Designing a minibinder for a DUF6884 protein

The binder covers a mixed surface of helices and loops on its target, a DUF6884 domain-containing protein from Bacillaceae. The start of one target helix offers exposed backbone and hydrophobic side chains, while lysines elsewhere in the site supply positive charge. The binder is a helical protein of 81 residues. All structures and binding effects described here are computed predictions rather than measurements.

Target sequence: MYVKQLSVIPCGIKKIWDKQPELGPVPAGEAYIGTFHRLCQNYAEMFTDQWVVLSAKHGFLFKEDIVDRNYDVTFNQKNKEIISYDHLREQVKEKGLAQFDELIVLTGKKYKIVINESFDDSMPRSFPLLQCKGIGYMQQLLKKAVEEGKPLTKENL

Starting binder: GSHTLKEAVKNFNMTEEKKKAFLNWNEKVIGYGEDEKVSKKEYEVFEKMSDVFKSPDDDGLDKYDKLEDELDAERKKRALN

Modelled complex:
């Protein structure tokens, strides 16, 4: 039985402009260069049908969506530049994100609230990394899944 | 004495299971083998990484990225000397 999966992956604080400050606009798939982000991206590419980055400033970004410049906005800040839940809901509609059968959320616990505000309660979702007792374990689990070709499901955990 | 990563990790405040996981993570994710020697400054970074590694805190992802940059900088200095 085929289940169409959308994964949601975090940005991380490291962006390509930290290394190449004169570089102009780039696709979101190239903008985020941190280790955890890249591990999530590799997992999402191998095991899910589509993925989006969840950006505190820009909301949901497909890998082809353009990010114009560097920024420093995170969900754990008190910052008016943080995208509103209303805008996130608009993006879910406009980008067709609710057309998937389930969400695979490769973020930590603090993103649960953002996901739950963005998607209808009936949209199935899982947070396979929340079983881990630390970010190092999350990174190992993602790397192992890709290396072994086995997604993070109950049957493989 | 000789201070490999494996020898340094023996002194960290972790269970033996977590020490093994931390060494494997360094090899597989960071690319730092357990038999590689560590400088005093690299030791300090690895000790901080071990605390972040076992923390369930989401904010640890940003701390990890910064510590990884510190480690890379110290490895480059050691390689030049």
């Amino acid at each position: 039985m085929y289940v169409k999966q959308l994964s949601v992956i975090p940005c991380g604080i490291k962006k390509i402009w930290d290394k190449q400050p004169e570089l102009g606009p780039v696709p979101a798939g190239e903008a985020y260069i941190g280790t955890f982000h890249r591990l999530c991206q590799n997992y999402a590419e191998m095991f899910t049908d589509q993925w989006v980055v969840l950006s505190a400033k820009h909301g949901f970004l497909f890998k082809e969506d353009i990010v114009d410049r560097n920024y420093d906005v995170t969900f754990n800040q008190k910052n008016k530049e943080i995208i509103s839940y209303d805008h996130l809901r608009e993006q879910v509609k406009e980008k067709g994100l609710a057309q998937f059968d389930e969400l695979i959320v490769l973020t930590g616990k603090k993103y649960k609230i953002v996901i739950n505000e963005s998607f209808d309660d009936s949209m199935p979702r899982s947070f396979p990394l929340l079983q881990c007792k630390g970010i190092g374990y999350m990174q190992q689990l993602l790397k192992k899944a890709v290396e072994e070709g086995k997604p993070l499901t109950k049957e493989n955990l | 004495g000789s201070h490999t990563l494996k020898e340094a990790v023996k002194n960290f405040n972790m269970t033996e299971e977590k020490k093994k996981a931390f060494l494997n993570w360094n090899e597989k994710v960071i690319g730092y083998g357990e038999d590689e020697k560590v400088s005093k400054k690299e030791y300090e970074v690895f000790e901080k990484m071990s605390d972040v590694f076992k923390s369930p805190d989401d904010d640890g992802l940003d701390k990890y990225d910064k510590l990884e940059d510190e480690l890379d900088a110290e490895r480059k200095k050691r390689a030049l000397n």

Each round makes one or more substitutions in the best design so far, which is initially the starting binder.

1. What does K66I do to a binder lysine in helix 4 that rests against the target's Ile13? Computed binding stays about the same, so Lys66 remains. The isoleucine finds no lasting contact, while the binder's Asp62 and Asp65 gain hydrogen bonds to the target backbone. The original contact appears dispensable.

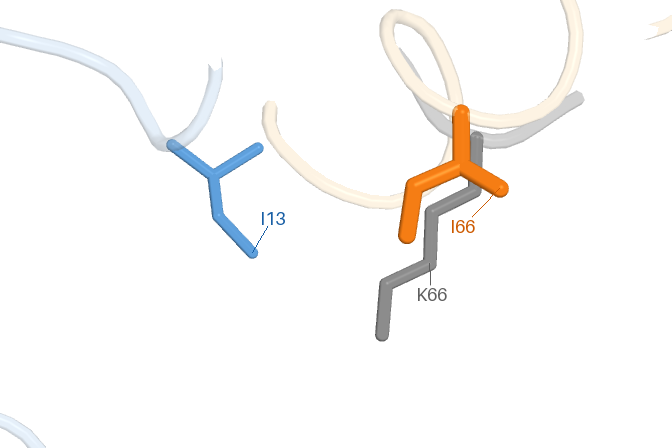
K66I beside target Ile13, with the old side chain in gray, the new one in orange and the target in blue. The close-ups each come from a single predicted structure, whose polar contacts are dashed; the text goes by what most predictions agree on, which may be fewer bonds.

2. How does F53Y affect a binder residue that lies against target Gly136 and Tyr137 and shares a backbone hydrogen bond with Gly136? The predicted effect is neutral, and Phe53 stays. Tyrosine preserves those contacts and adds hydrogen bonds to target Gln140 and the Ile135 backbone. The ring common to both residues probably matters more than the extra bonds.

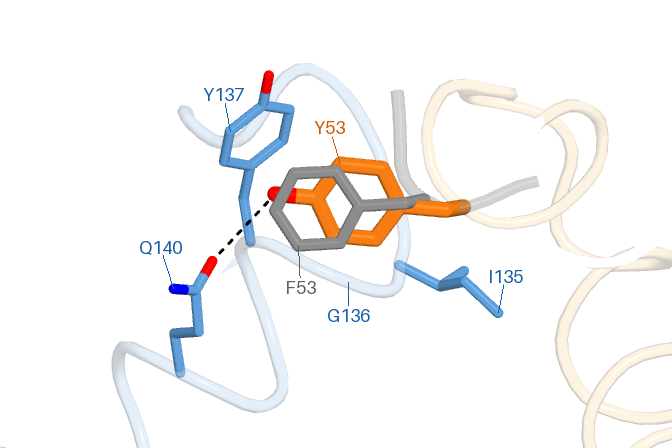
F53Y with target Ile135, Gly136, Tyr137 and Gln140.

3. What happens when K18E reverses a charge in binder helix 2, where the lysine only grazes target Tyr137? Computed binding goes up sharply, making this the best design so far. Glutamate also only grazes Tyr137, so direct contacts do not explain the gain. A negative charge may suit this lysine-rich site through longer-range attraction.

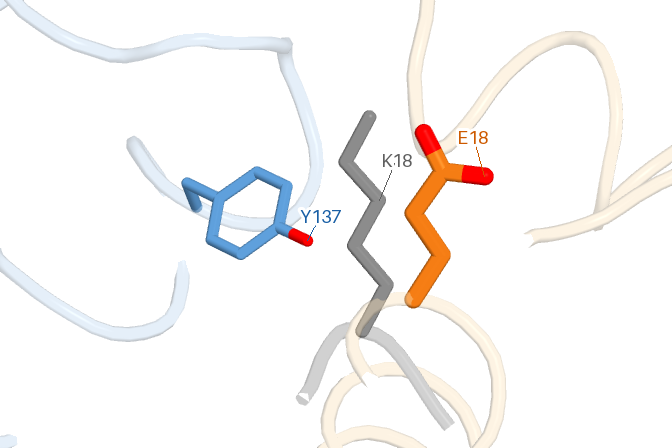
K18E near target Tyr137.

4. What comes of combining A21R and D69E? The binder's Ala21 touches target Tyr137 and bonds through its backbone to Gln140, while its Asp69 lies against target Lys14 in a salt bridge. The variant is a much poorer predicted binder and is dropped. Arg21 retains alanine's contacts and Glu69 keeps only the salt bridge, but the binder's Trp25 loses its hydrogen bond to target Gln139, and its Phe53 parts from target Tyr137. Crowding by arginine is plausible, though neither substitution is tested alone.

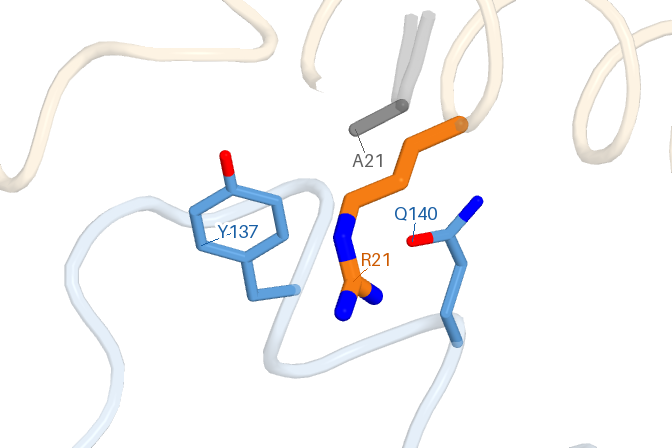
A21R with target Tyr137 and Gln140.

5. How does the binder respond to the added bulk of G60M and L61F? Its Gly60 skims target Ile135, and its Leu61 sits against target Phe36 and Ile135. Predicted binding hardly moves, and neither is kept. Met60 has no stable partner, while Phe61 holds leucine's contacts and also reaches target Gly108 and Met138. Touching more of the target evidently need not help.

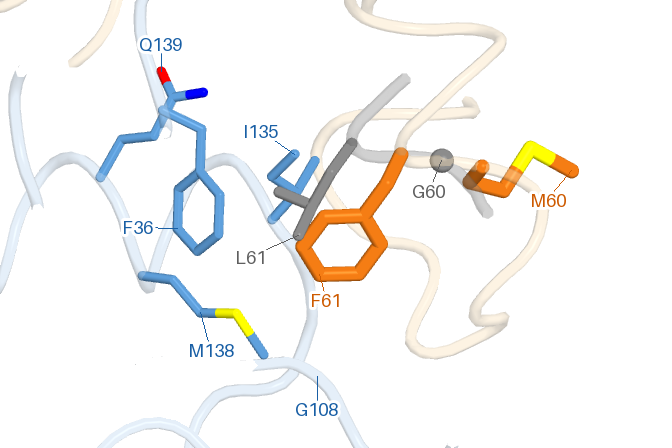
G60M and L61F with target Phe36, Gly108, Ile135 and Met138.

6. What does S55V do in the binder's loop, where serine makes a backbone-to-backbone hydrogen bond with target Ile135? The predicted effect is strongly negative, so Ser55 stays. The complex cannot be modelled reliably, leaving no new contacts to interpret. Valine is nonpolar and branches close to the backbone, which might disfavor the shape this loop needs.

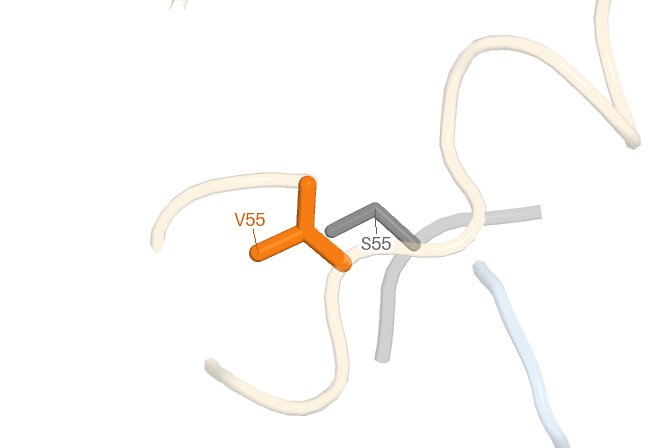
S55V, with no target residue near enough to be drawn.

7. What follows from D62R, which replaces a binder aspartate lying against target Ile13? Computed binding goes down steeply, and the substitution is discarded. Arginine still touches Ile13 and forms a salt bridge with target Asp72, but the binder loses other contacts, including the bond from its Asp58 to the backbone of target Lys109. Positive charge near the target's lysines may cost more than the salt bridge returns.

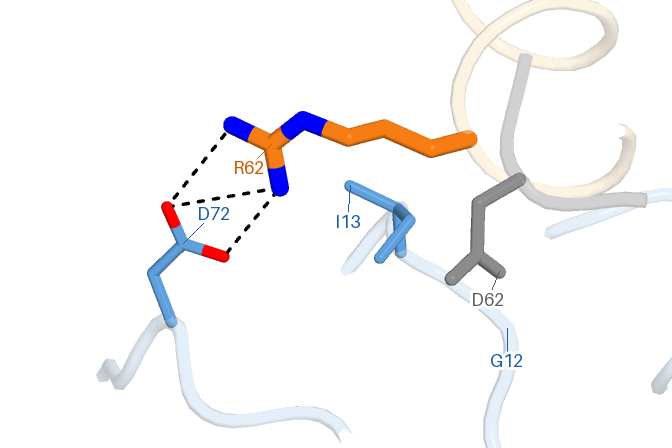
D62R with target Gly12, Ile13 and Asp72.

8. How do E18K and K66V fare together, given that the binder's Glu18 brushes target Tyr137 and its Lys66 meets target Ile13? The pair is expected to hurt a great deal and is set aside. Lys18 stays at the fringe, and Val66 makes no consistent contact. Undoing round 3 is the likely cause, since that round isolates position 18, although valine could contribute.

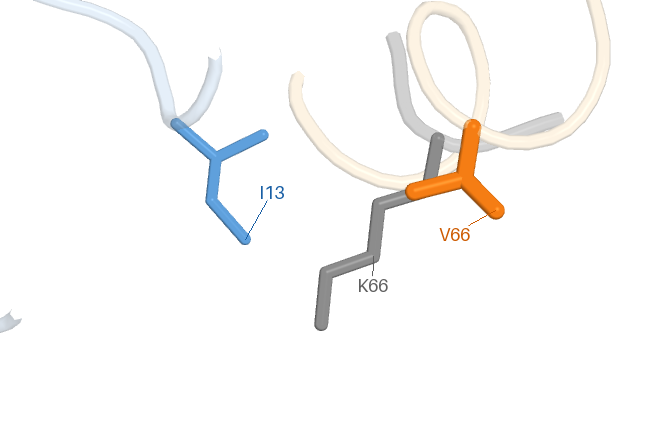
K66V beside target Ile13.

9. What is the effect of D59P at the start of binder helix 4, where aspartate hydrogen bonds to target Asn76 and pairs with Lys110? The result is a poorer predicted binder, so Asp59 remains. Proline makes only glancing contact with Asn76. Losing the polar interactions is a reasonable explanation, though proline also restricts the backbone.

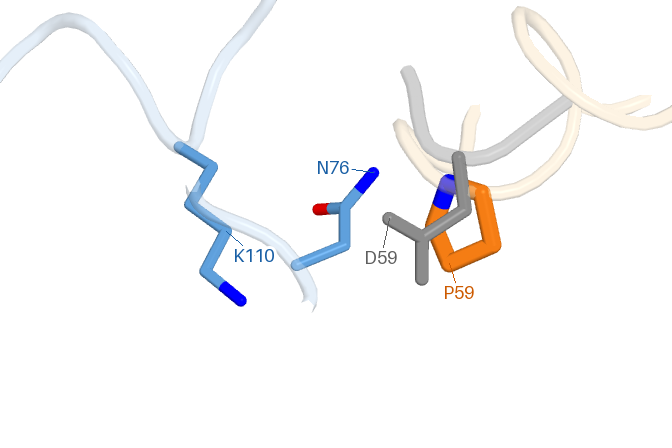
D59P with target Asn76 and Lys110.

10. What if D59L replaces that same aspartate, while P56S changes a binder loop residue that skims target Lys133 and Gly134? Computed binding goes down, and neither is adopted. Ser56 is as loosely engaged as the proline, and Leu59 gives up both the hydrogen bond and the salt bridge. This echoes round 9 and suggests that nonpolar residues suit position 59 poorly, but P56S may share the blame.

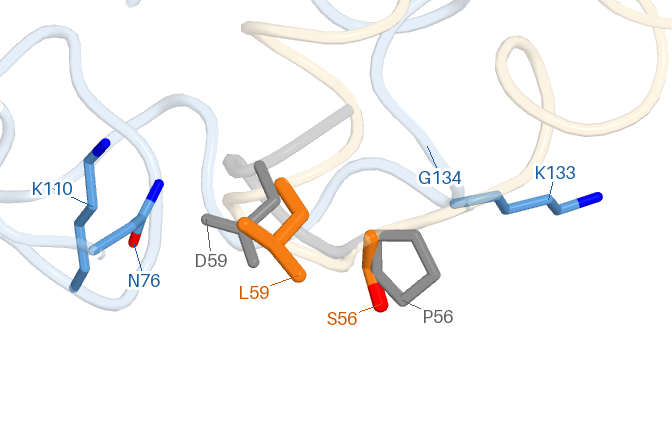
P56S and D59L with target Asn76, Lys110, Lys133 and Gly134.

11. What happens when L61A shortens the binder side chain facing target Phe36 and Ile135? The predicted effect is positive, and Ala61 joins Glu18 in the best design so far. Alanine still touches both hydrophobic partners. The contacts do not account for the improvement, although alanine's strong preference for helices may play a part.

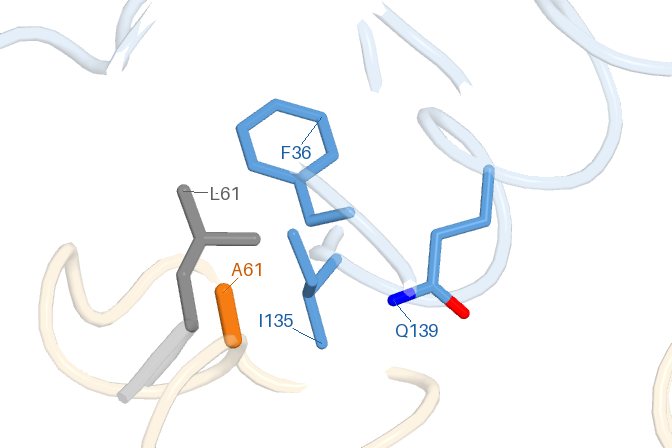
L61A with target Phe36, Ile135 and Gln139.

12. How does F53N play out, now that the binder's Phe53 covers target Gly136, Tyr137 and Gln140 and shares backbone bonds with Ile135 and Gly136? It is expected to hurt, so phenylalanine stays. Asparagine makes just a hydrogen bond to the Gly136 backbone. A small polar group probably cannot replace the broad face of an aromatic ring.

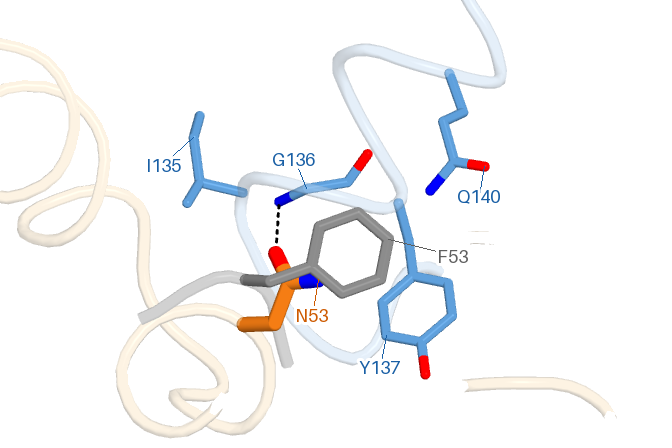
F53N with target Ile135, Gly136, Tyr137 and Gln140.

13. What do V29I and Y64M do, when the binder's Val29 barely reaches target Thr35 and its Tyr64 now only brushes target Gln139? They give a far better predicted binder, and both enter the best design so far. Ile29 settles against target Gln139, Gln140 and Lys143, Met64 grazes target Ile135, and the binder's Asn24 gains a hydrogen bond to target Gln140. Closer packing along the target helix may explain the gain, but the credit belongs to the pair.

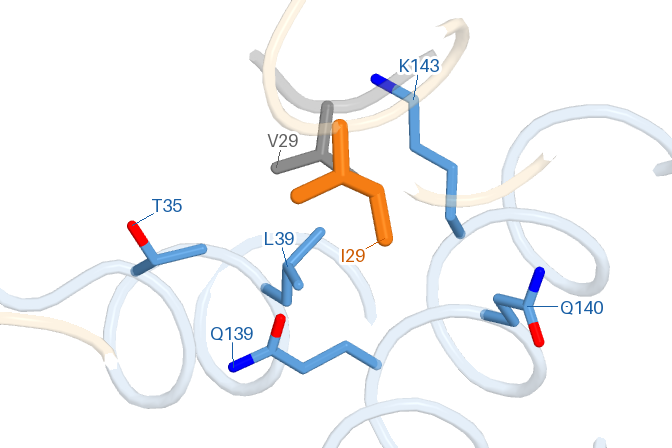
V29I with target Thr35, Leu39, Gln139, Gln140 and Lys143.

14. What does D59T change, with the binder's Asp59 now only lightly touching target Asn76? Computed binding holds level, and aspartate is retained. Threonine makes the same marginal contact. Its small polar side chain may be acceptable where proline and leucine seem not to be, or the position may simply matter less in this version of the binder.

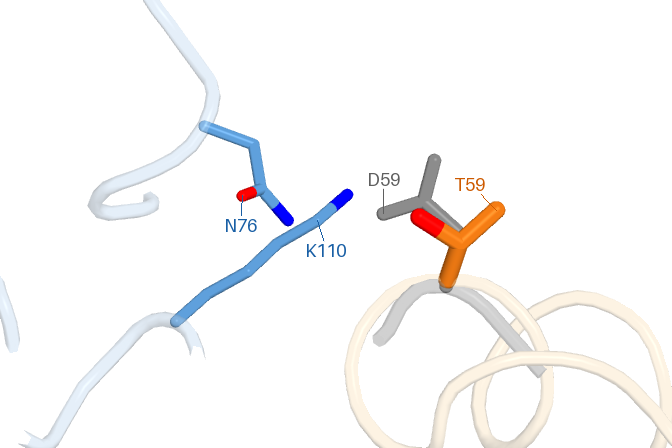
D59T with target Asn76 and Lys110.

15. How does the charge reversal K28E fare at a binder lysine on the edge of target Lys143 and Glu147? It makes little predicted difference and is not carried forward. Glu28 hydrogen bonds to Lys143 through its backbone, as lysine does in the starting design. With both charges nearby on the target, attraction and repulsion may cancel.

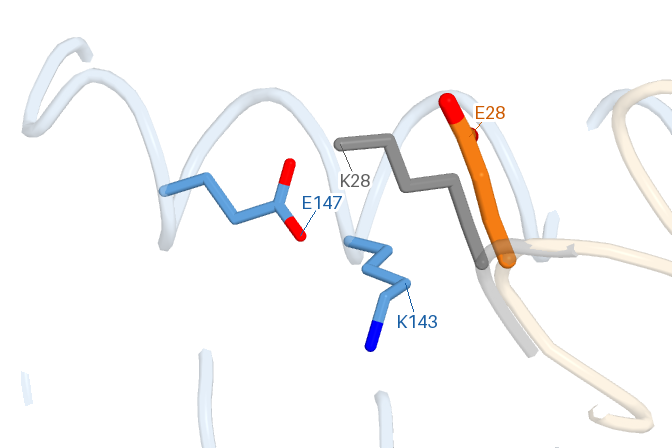
K28E with target Lys143 and Glu147.

16. What results from A61F, which replaces the binder alanine against target Phe36 and Ile135 with a ring? Predicted binding is essentially unchanged, so Ala61 stays. Phenylalanine adds contacts with target Met138 and Gln139, and the binder's Asp57 and Asp59 gain salt bridges to target Lys110. There seems to be room for a ring, so size alone is unlikely to explain alanine's advantage over leucine.

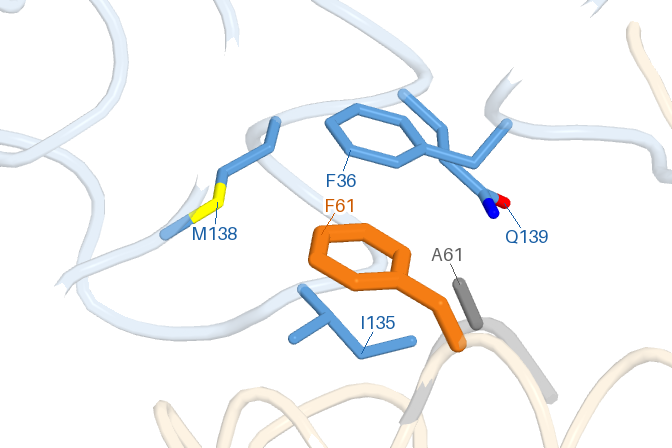
A61F with target Phe36, Ile135, Met138 and Gln139.

17. What happens when E68Q removes the charge from a binder residue that hydrogen bonds to target Thr35? The computed effect is negligible, and Glu68 remains. Glutamine makes the same bond, which suggests that a neutral polar group serves as well as an acid here.

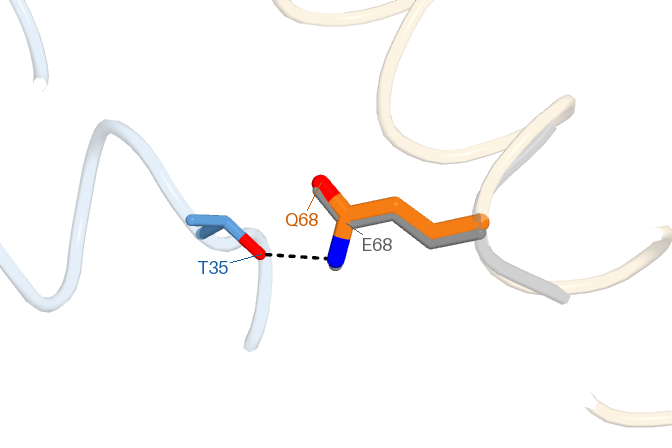
E68Q beside target Thr35.

18. How does F53Y behave in the current binder, where Phe53 lies over target Gly136, Tyr137 and Gln140 and bonds to the Ile135 and Gly136 backbone? Predicted binding is again about equal, and Phe53 is kept. Tyrosine holds all these contacts and adds a hydrogen bond to Gln140, while the binder's Ile29 trades target Gln140 for Leu39. Either ring appears to fit.

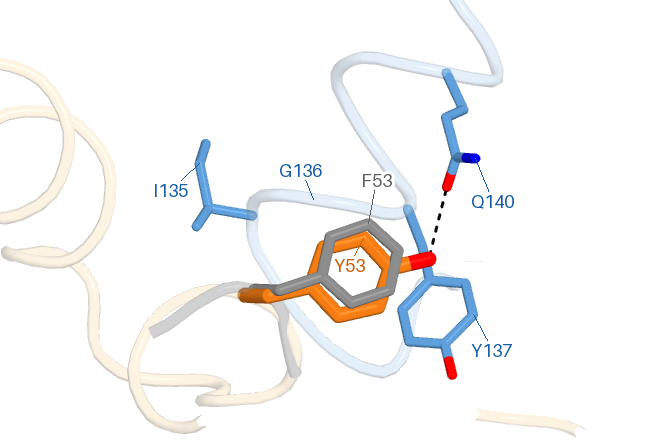
F53Y against target Ile135, Gly136, Tyr137 and Gln140.

19. What does S55N do to the binder's loop serine, still bonded through its backbone to target Ile135? Computed binding stays much the same, leaving serine in place. Asparagine loses that bond and only skims target Lys133, Gly134 and Ile135. The bond therefore looks dispensable, and valine's penalty more likely reflects its shape or nonpolar character.

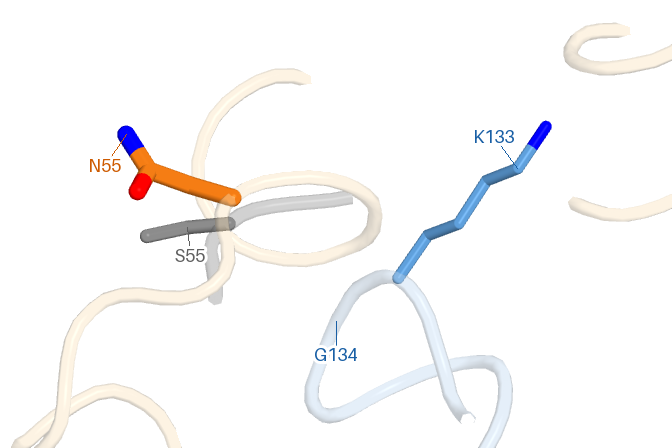
S55N near target Lys133 and Gly134.

The best design overall comes from round 13 and carries K18E, V29I, L61A and Y64M. It is a far better predicted binder than the start, and its interface is modelled with confidence.

Final binder: GSHTLKEAVKNFNMTEEEKKAFLNWNEKIIGYGEDEKVSKKEYEVFEKMSDVFKSPDDDGADKMDKLEDELDAERKKRALN

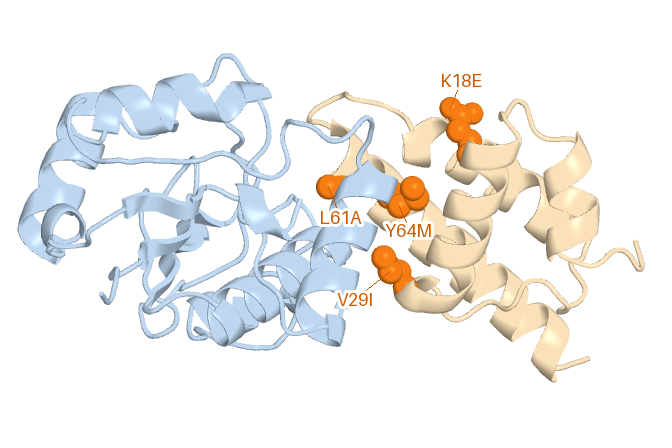
The final complex, with the target in pale blue, the binder in pale orange and the side chains changed from the start as orange spheres.

The predictions favor a binder that fits closely along the target helix from Ile135 to Lys143. That calls for an aromatic ring at binder position 53, either phenylalanine or tyrosine, supported by Ala21, Asn24 and Trp25. Ile29 and Met64 are favored as a pair, with isoleucine making the closer contacts. At binder position 61, facing target Phe36 and Ile135, alanine is enough and phenylalanine is tolerated.

Around this core, the predictions favor acidic and polar side chains. The binder's Asp58, Asp62 and Asp65 bond to the target backbone, its Asp69 pairs with target Lys14 and Lys19, and either glutamate or glutamine at position 68 reaches target Thr35. Glutamate is strongly preferred to lysine at binder position 18, despite hardly touching the target. The binder changes to avoid are positive charge at 18 or 62, loss of the ring at 53, valine at 55, proline and possibly leucine at 59, and the combination of A21R with D69E.